# Recognition of an Actinomycetota acyltransferase by a small helix-and-strand binder

The target is an acyltransferase from an Actinomycetota bacterium; the sequence shown may be one domain of it.

Target sequence: MVGAPVIVNMGNNNRLTESEVVSIFEAIKDQPQIIVVNTAVPRGWKDENNSLIAQVAAQYQNVKIVDWNKISEGHPEYFAPDGVHLVPTGIAVYVDAILSELK

Starting binder, 63 residues: DEEEEEEEELRRMLREIVALFFRIIDSGDPEELFRFLREVGIKRLYFPAPKDILVIQVPNYSR

The predicted pose of the binder on its target:
Amino acid sequence: MVGAPVIVNMGNNNRLTESEVVSIFEAIKDQPQIIVVNTAVPRGWKDENNSLIAQVAAQYQNVKIVDWNKISEGHPEYFAPDGVHLVPTGIAVYVDAILSELK
Amino acid sequence: DEEEEEEEELRRMLREIVALFFRIIDSGDPEELFRFLREVGIKRLYFPAPKDILVIQVPNYSR
Repeated sequence: MVGAPVIVNMGNNNRLTESEVVSIFEAIKDQPQIIVVNTAVPRGWKDENNSLIAQVAAQYQNVKIVDWNKISEGHPEYFAPDGVHLVPTGIAVYVDAILSELK
Repeated sequence: DEEEEEEEELRRMLREIVALFFRIIDSGDPEELFRFLREVGIKRLYFPAPKDILVIQVPNYSR
């Protein structure tokens, strides 16, 4: 088993840049396990950010992606009316997805 | 079961962290999140980070 995992979430509020994503992963690349949770916001940067996260994460051998975007697809009940903030049901699913990767 | 108790504690902690994170990402004050992280002993590994980016290390309970 690997050591203590690092949980990363990014890409909700703005377009990410490649240098920004690389900077984050470079800072933690020596950690035993990295779980990055992608974004599921109804904003113009969602698909671009998630594509960038996946592209950069693939360059690191210790990074796994929790595809929250896919998990939450078709589940408006996970979200507040703004489609961004999670209600308790959504938080539970989000956290359980992270825990599944740690098993 | 000791392992089941550890998992439930981690689940509760992560639910609180995620709830706090999403509460602050747009315009909130991140201090409540940071205080909770300090209280439960969770390290941030990318500091100072924008409040809309979370990078934390959680306890390893795997066997």

Everything below is computed, not measured: the complexes are modelled, and each affinity is a prediction read from the modelled interface.

## The binder's first helix and its C-terminal tail

Trial 1 joined two substitutions, Ile25→Leu + Tyr61→Arg. Ile25, near the end of the binder's first helix, lay against target Asn12, and its backbone hydrogen-bonded to target Asn13. Tyr61, in the C-terminal loop, rested on target Leu102. Predicted affinity was essentially unchanged, so the starting design remained the incumbent. Leu25 kept both of Ile25's contacts and also touched the side of Asn13, while Arg61 found no lasting partner. Leucine and isoleucine are similar in size and greasiness, which probably explains the tolerance at position 25. The loss of the tyrosine's contact seems to have cost little in this pairing.

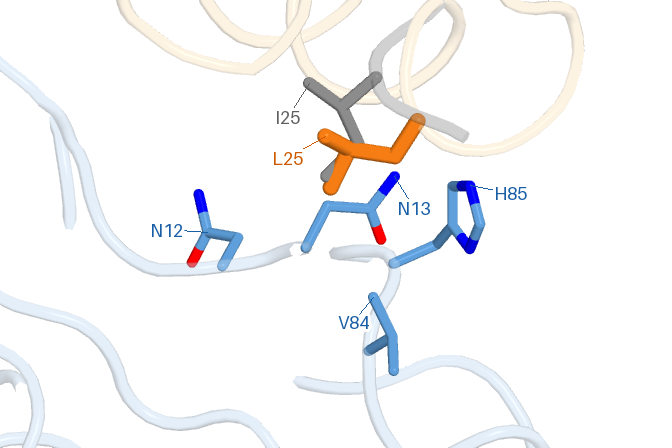
Ile25→Leu, with the old side chain in gray, the new one in orange, and target residues Asn12, Asn13, Val84 and His85 in blue. In every panel, a dashed line is a polar contact in that particular model; the text counts only contacts that most of the models share.

Trial 2 tested Arg23→Glu, a reversal of charge on the same helix. Arg23 had made no steady contact with the target. The change was computed to be neutral, and the incumbent stood. Glu23 came only marginally near target His85. Close by, Ile25 gained contact with target Val84 but lost its backbone hydrogen bond to Asn13, and binder Asp26 settled against His85. A side chain with so little contact probably has little influence, whatever its charge.

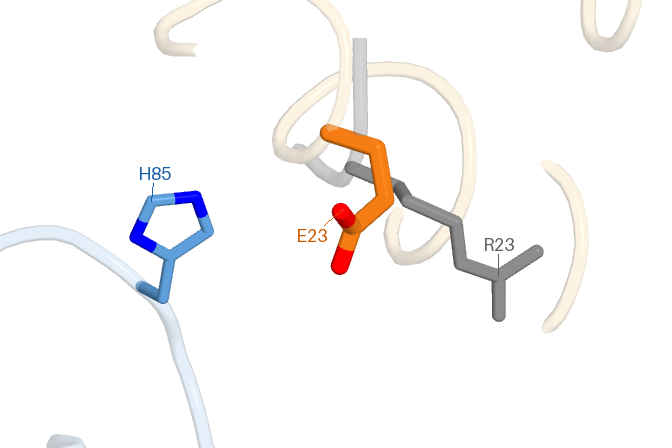
Arg23→Glu, beside target His85.

Trial 3 was Arg15→Leu, in the middle of the helix. Arg15 lay along target Ile91, Ala92 and Val95, a largely greasy stretch of a target helix. Predicted affinity barely moved, and the incumbent was kept. Leu15 covered the same three residues. The likely reading is that the arginine had been serving through the carbon-rich part of its side chain, a role leucine can also fill.

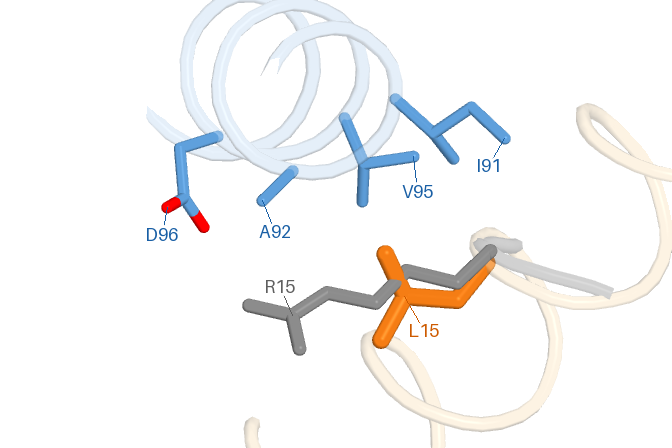
Arg15→Leu, over target Ile91, Ala92, Val95 and Asp96.

Trial 4 placed Glu3→Lys near the start of the helix, where Glu3 had no steady contact. The result was again a near tie, and the incumbent did not change. Lys3 also reached nothing on the target, although Tyr61, in the binder's tail, lost its contact with target Leu102. With no partner before or after, the charge at position 3 had little to act on.

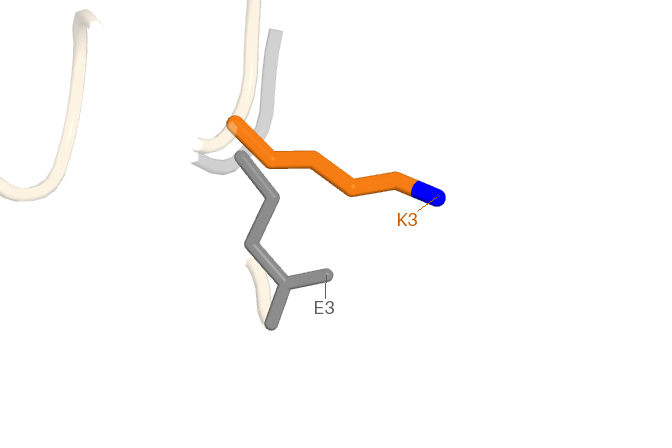
Glu3→Lys, with no target residue close enough to be drawn.

## The loop between the strands, the helix face and the tail

Trial 5 was Pro48→Asn, at the end of the binder's first strand, just before the loop that leads into the second. Pro48 had made no steady contact. Predicted affinity was higher, and the Asn48 design became the incumbent. Asn48 itself only grazed target Glu20. The larger differences lay around it: the backbone of Pro50 now hydrogen-bonded to target Asn13, and Lys51 lay against target Asn14. Ile25 moved from Asn12 and Asn13 to Val84, and Leu45 lost its contact with target Ile28. Replacing the rigid proline may have let the loop settle better against the target, but this is an inference from neighboring contacts, not from any strong contact of Asn48.

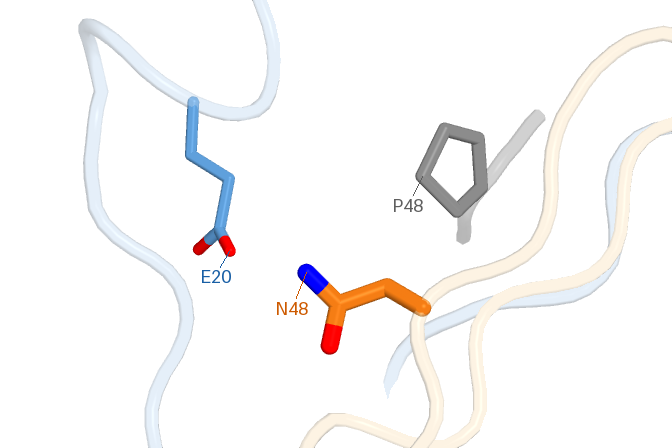
Pro48→Asn near target Glu20, with the old binder laid onto the new pose.

Trial 6 returned to Arg15→Leu, now in the Asn48 background. Arg15 still covered target Ile91, Ala92 and Val95. The substitution was once more computed to be neutral, leaving the incumbent in place. Leu15 met the same three residues, consistent with a surface that accepts either side chain's greasy portion.

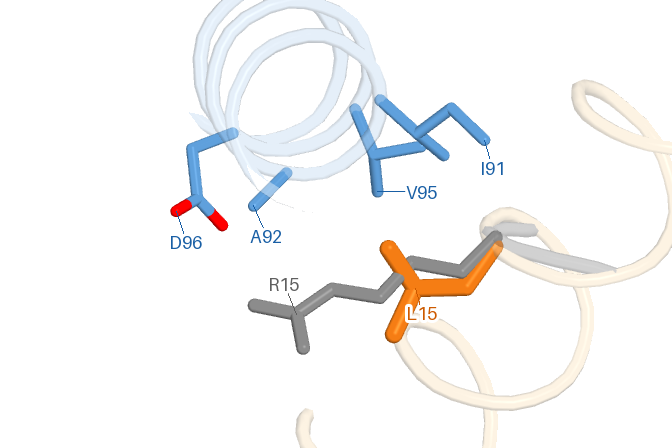
Arg15→Leu in the Asn48 background, over target Ile91, Ala92, Val95 and Asp96.

Trial 7 moved to the binder's last residue with Arg63→Gln. Arg63 had no steady contact. No meaningful difference was predicted, and the incumbent remained. Gln63 was equally unattached, so removing the positive charge had no visible consequence at the interface.

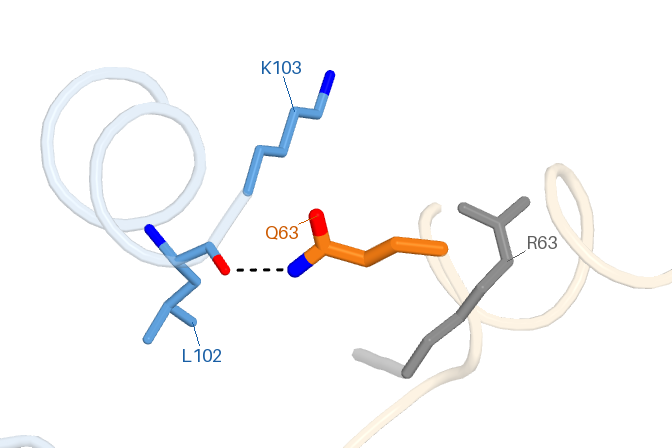
Arg63→Gln near target Leu102 and Lys103, with the old binder laid onto the new pose.

## The two ends of the helix

Trial 8 combined Glu7→Arg + Phe22→Tyr. Glu7, toward the start of the helix, formed a salt bridge with target Lys103. Phe22, toward its end, lay on target Leu86 and Tyr94, while its backbone hydrogen-bonded to target His85. The pair was computed to be favorable and became the incumbent, with Asn48 retained.

Arg7 gave up the salt bridge and now sat near Lys103, a like charge, but its side chain hydrogen-bonded to the backbone of target Leu99 and lay against that residue. Tyr22 kept Phe22's contacts and added Asn12 and His85. Elsewhere, the backbone of Pro50 also reached target Asn14, and Asp52 touched target Asn12. Tyrosine keeps the aromatic ring and adds a polar hydroxyl, which plausibly suits a site lined by both greasy and polar residues. Because the two changes came together, the gain cannot be assigned to either one.

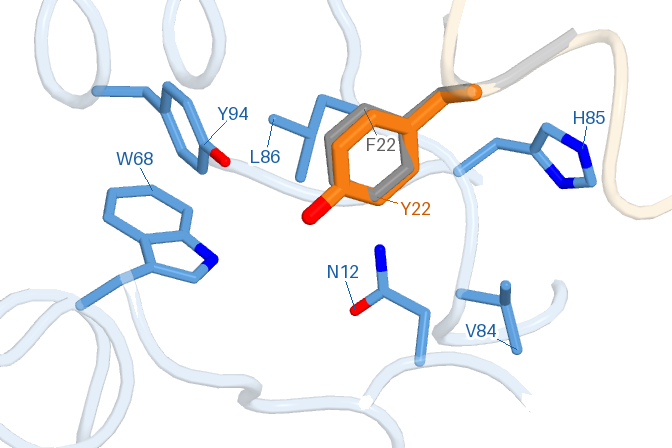
Phe22→Tyr, among target Asn12, Trp68, Val84, His85, Leu86 and Tyr94.

## Around the target's asparagine loop

Trial 9 paired Ile25→Asp + Asp52→Gly. Ile25 rested on target Val84. Asp52, at the start of the binder's second strand, both hydrogen-bonded to target Asn12 and lay against it. Predicted affinity was lower, and the incumbent was retained. Asp25 formed a hydrogen bond with target Asn13, but Gly52 made only faint contacts along target residues 9 to 13. Pro50 lost its backbone bond to Asn14, and Lys51 its contact there, although the backbone of Ala49 gained a bond to Asn13. The pair exchanged a greasy side chain for a charged one and removed the side chain that had held Asn12; either change could account for the loss.

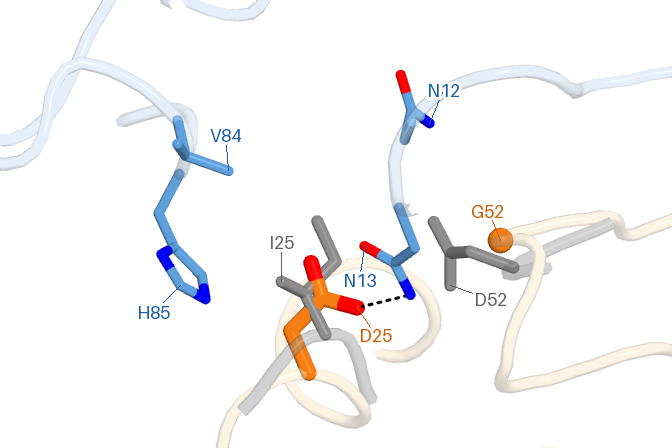
Ile25→Asp and Asp52→Gly, around target Asn12, Asn13, Val84 and His85.

Trial 10 was Ala49→Tyr, in the loop between the binder's strands. Ala49 had come only lightly near target Asn13. The substitution was computed to be unfavorable, and the incumbent held. Tyr49 made no better contact than alanine had, while neighboring Asp52 gained a contact with Asn13. The listed contacts do not explain the drop; the bulk of tyrosine in a tight loop is one possibility.

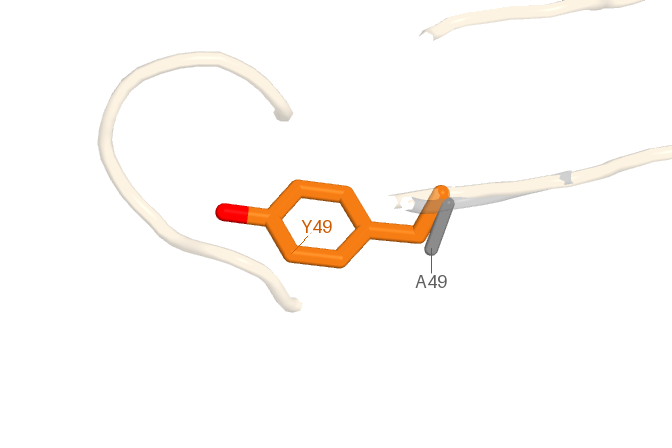
Ala49→Tyr, with no target residue close enough to be drawn.

Trial 11 placed Arg15→Leu on the incumbent carrying Arg7, Tyr22 and Asn48. Arg15 again lay over target Ile91, Ala92 and Val95. Predicted affinity stayed level, and the incumbent was unchanged. Leu15 reproduced the three contacts, though Lys51, far along the chain, lost its contact with the side of target Glu20. The greasy surface again appeared indifferent to the exchange.

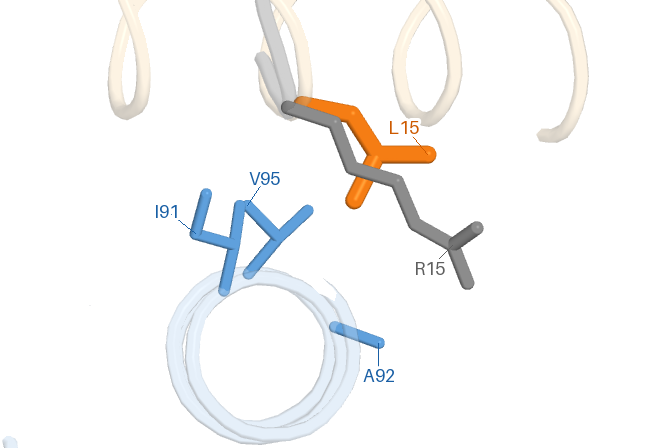
Arg15→Leu in the newer background, over target Ile91, Ala92 and Val95.

Trial 12 likewise set Arg63→Gln in this background. Arg63 was still without a steady partner. The outcome was flat, with no change of incumbent. Gln63 remained unattached as well, so the contacts offer no reason for the tail's end to matter.

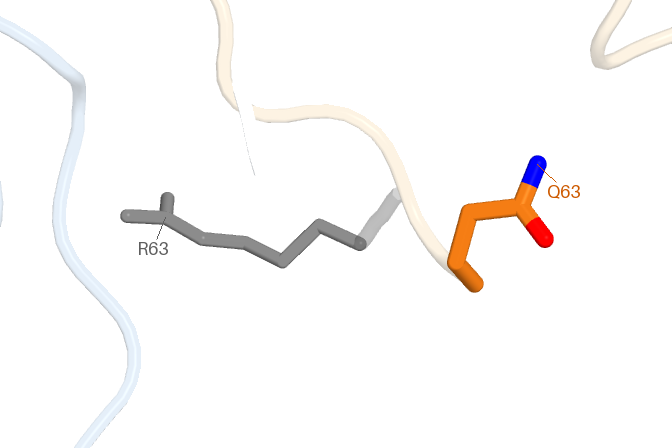
Arg63→Gln in the newer background, with the old binder laid onto the new pose and no target residue close enough to be drawn.

## The helix core and the binder's second strand

Trial 13 joined Leu14→Met + Ala49→Glu. Leu14, on the buried side of the helix, filled a space between target Ile7, Val95 and Leu99. Ala49 lay only lightly near Asn13. Together they left predicted affinity about where it had been, and the incumbent stayed. Met14 kept only Val95, and Glu49 had no steady contact. Arg7 lost its packing on Leu99, and Pro50 its bond to Asn14, while Asp52 gained a hydrogen bond to Asn13 and Lys51 moved from Asn14 to the target's own Arg15. Methionine is still greasy and of similar size, which may have limited the cost, but the pair cannot show whether one change offset the other.

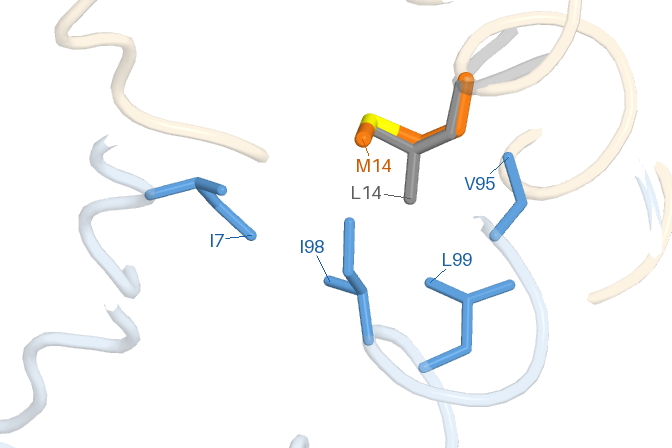
Leu14→Met, among target Ile7, Val95, Ile98 and Leu99.

Trial 14 revisited Glu3→Lys in the current background. Glu3 remained free of the target. Predicted affinity was practically the same, and the incumbent was kept. Lys3 was just as free, in keeping with a position that lies outside the contact surface.

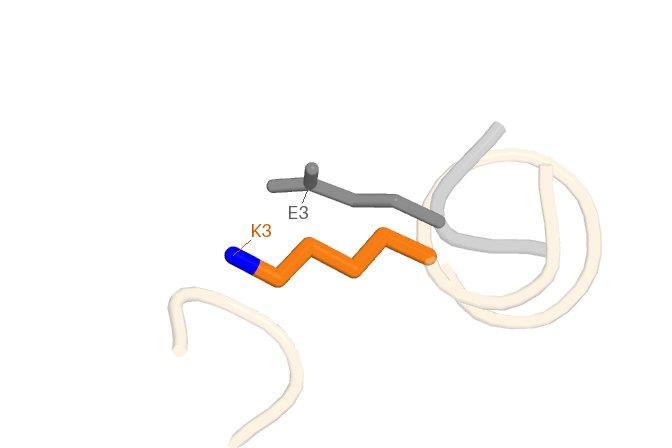
Glu3→Lys in the newer background, with no target residue close enough to be drawn.

Trial 15 combined Leu14→Val + Ile25→Thr. Leu14 touched target Ile7, Val95 and Leu99; Ile25 touched Val84. Predicted affinity was far lower, and the incumbent was not replaced. Val14 retained only Val95, while Thr25 exchanged its greasy contact for a hydrogen bond to His85. Tyr22 also lost its contacts with Asn12 and Tyr94, and Pro50 its bond to Asn14. Both new side chains are smaller or more polar than the old, so poorer filling of greasy space is a reasonable inference. The shares of the two remain unknown.

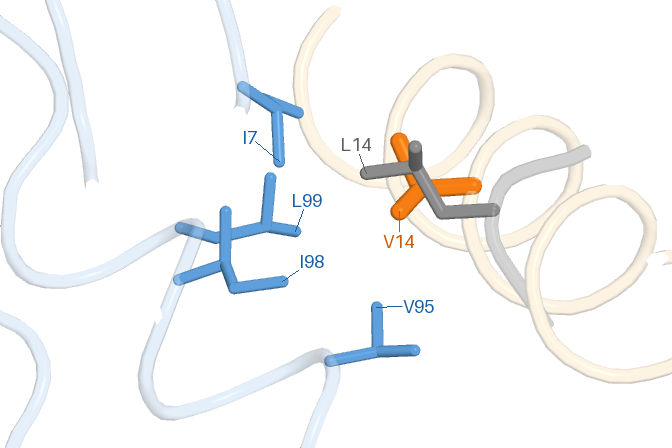
Leu14→Val, among target Ile7, Val95, Ile98 and Leu99.

Trial 16 was Ile53→Met, in the binder's second strand. Ile53 sat among target Met10, Leu16 and Ile24. Predicted affinity fell, and the incumbent stood. Met53 kept Ile24 but exchanged Met10 and Leu16 for Glu20, and the backbone of Pro50 lost its bonds to both Asn13 and Asn14. Methionine's longer, more flexible side chain probably fits this greasy pocket less well than compact isoleucine.

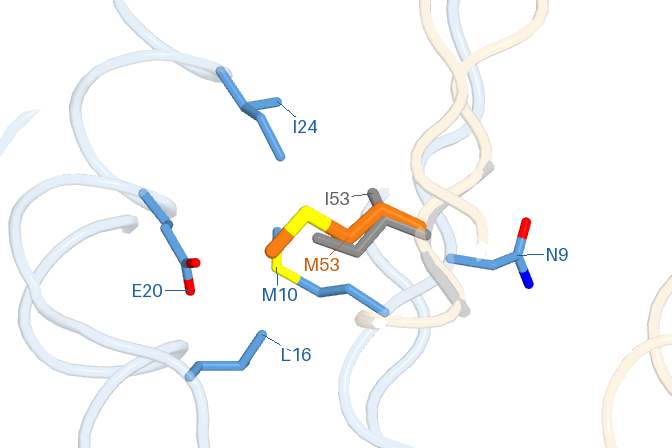
Ile53→Met, among target Asn9, Met10, Leu16, Glu20 and Ile24.

Trial 17 tested Phe21→Met on the helix. Phe21 lay against target Asn9. The change came out neutral, with the incumbent intact. Met21 kept that contact, while Ile25 lost Val84 and Asn60 gained target Ala4. One contact with a polar residue evidently did not demand an aromatic ring.

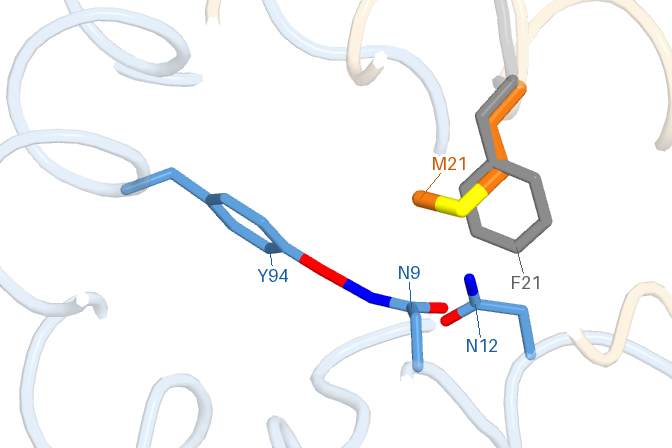
Phe21→Met, near target Asn9, Asn12 and Tyr94.

Trial 18 was Pro50→Leu, in the loop between the strands. The backbone of Pro50 hydrogen-bonded to target Asn13 and Asn14. Predicted affinity hardly shifted, and the incumbent stayed as it was. Leu50 kept the backbone bond to Asn13 but not the one to Asn14. Since the remaining bond comes from the backbone, the identity of the side chain may matter less here.

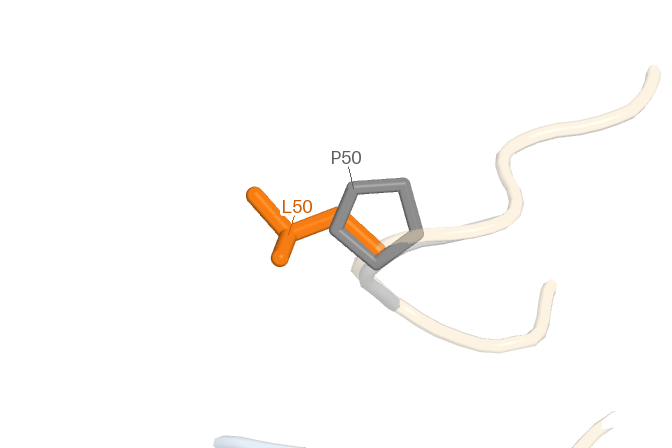
Pro50→Leu, with no target residue close enough to be drawn.

The best design overall was therefore the one from trial 8, which differs from the start by Glu7→Arg, Phe22→Tyr and Pro48→Asn.

Final binder: DEEEEEREELRRMLREIVALFYRIIDSGDPEELFRFLREVGIKRLYFNAPKDILVIQVPNYSR

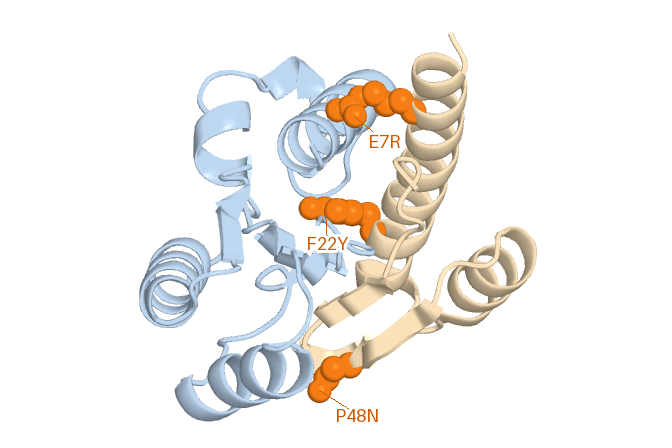
The whole final complex, with the target in pale blue, the binder in pale orange, and the side chains that differ from the start as orange spheres.

## What this target wants from a binder

The predictions favor a greasy helix face against the target's Val95 and Leu99. Leucine at binder position 14 is the safest choice: methionine was tolerated alongside Glu49, whereas valine appeared in a pair that fared far worse. Position 15 accepts arginine or leucine. Position 25 accepts isoleucine or leucine; aspartate and threonine there both belonged to losing pairs, so polarity is a suspect, not a proven fault.

At position 22, an aromatic side chain suits the mixed surface of Leu86, Tyr94, His85 and Asn12. Tyrosine there and arginine at position 7 were favorable together, with their separate merits unresolved.

In the second strand, compact, greasy isoleucine is favored at position 53 over methionine. The strand's backbone hydrogen bonds to target Asn9 and Ile7 also run through the modelled interface, though no trial tested them directly. Asp52 is worth keeping for its bond to Asn12, with the caution that its removal was tested only alongside a change at position 25.

In the loop between the strands, asparagine is favored over proline at position 48, and tyrosine is best avoided at position 49. Positions 3, 23 and 63, which had little or no contact, offer little to gain from the changes tried.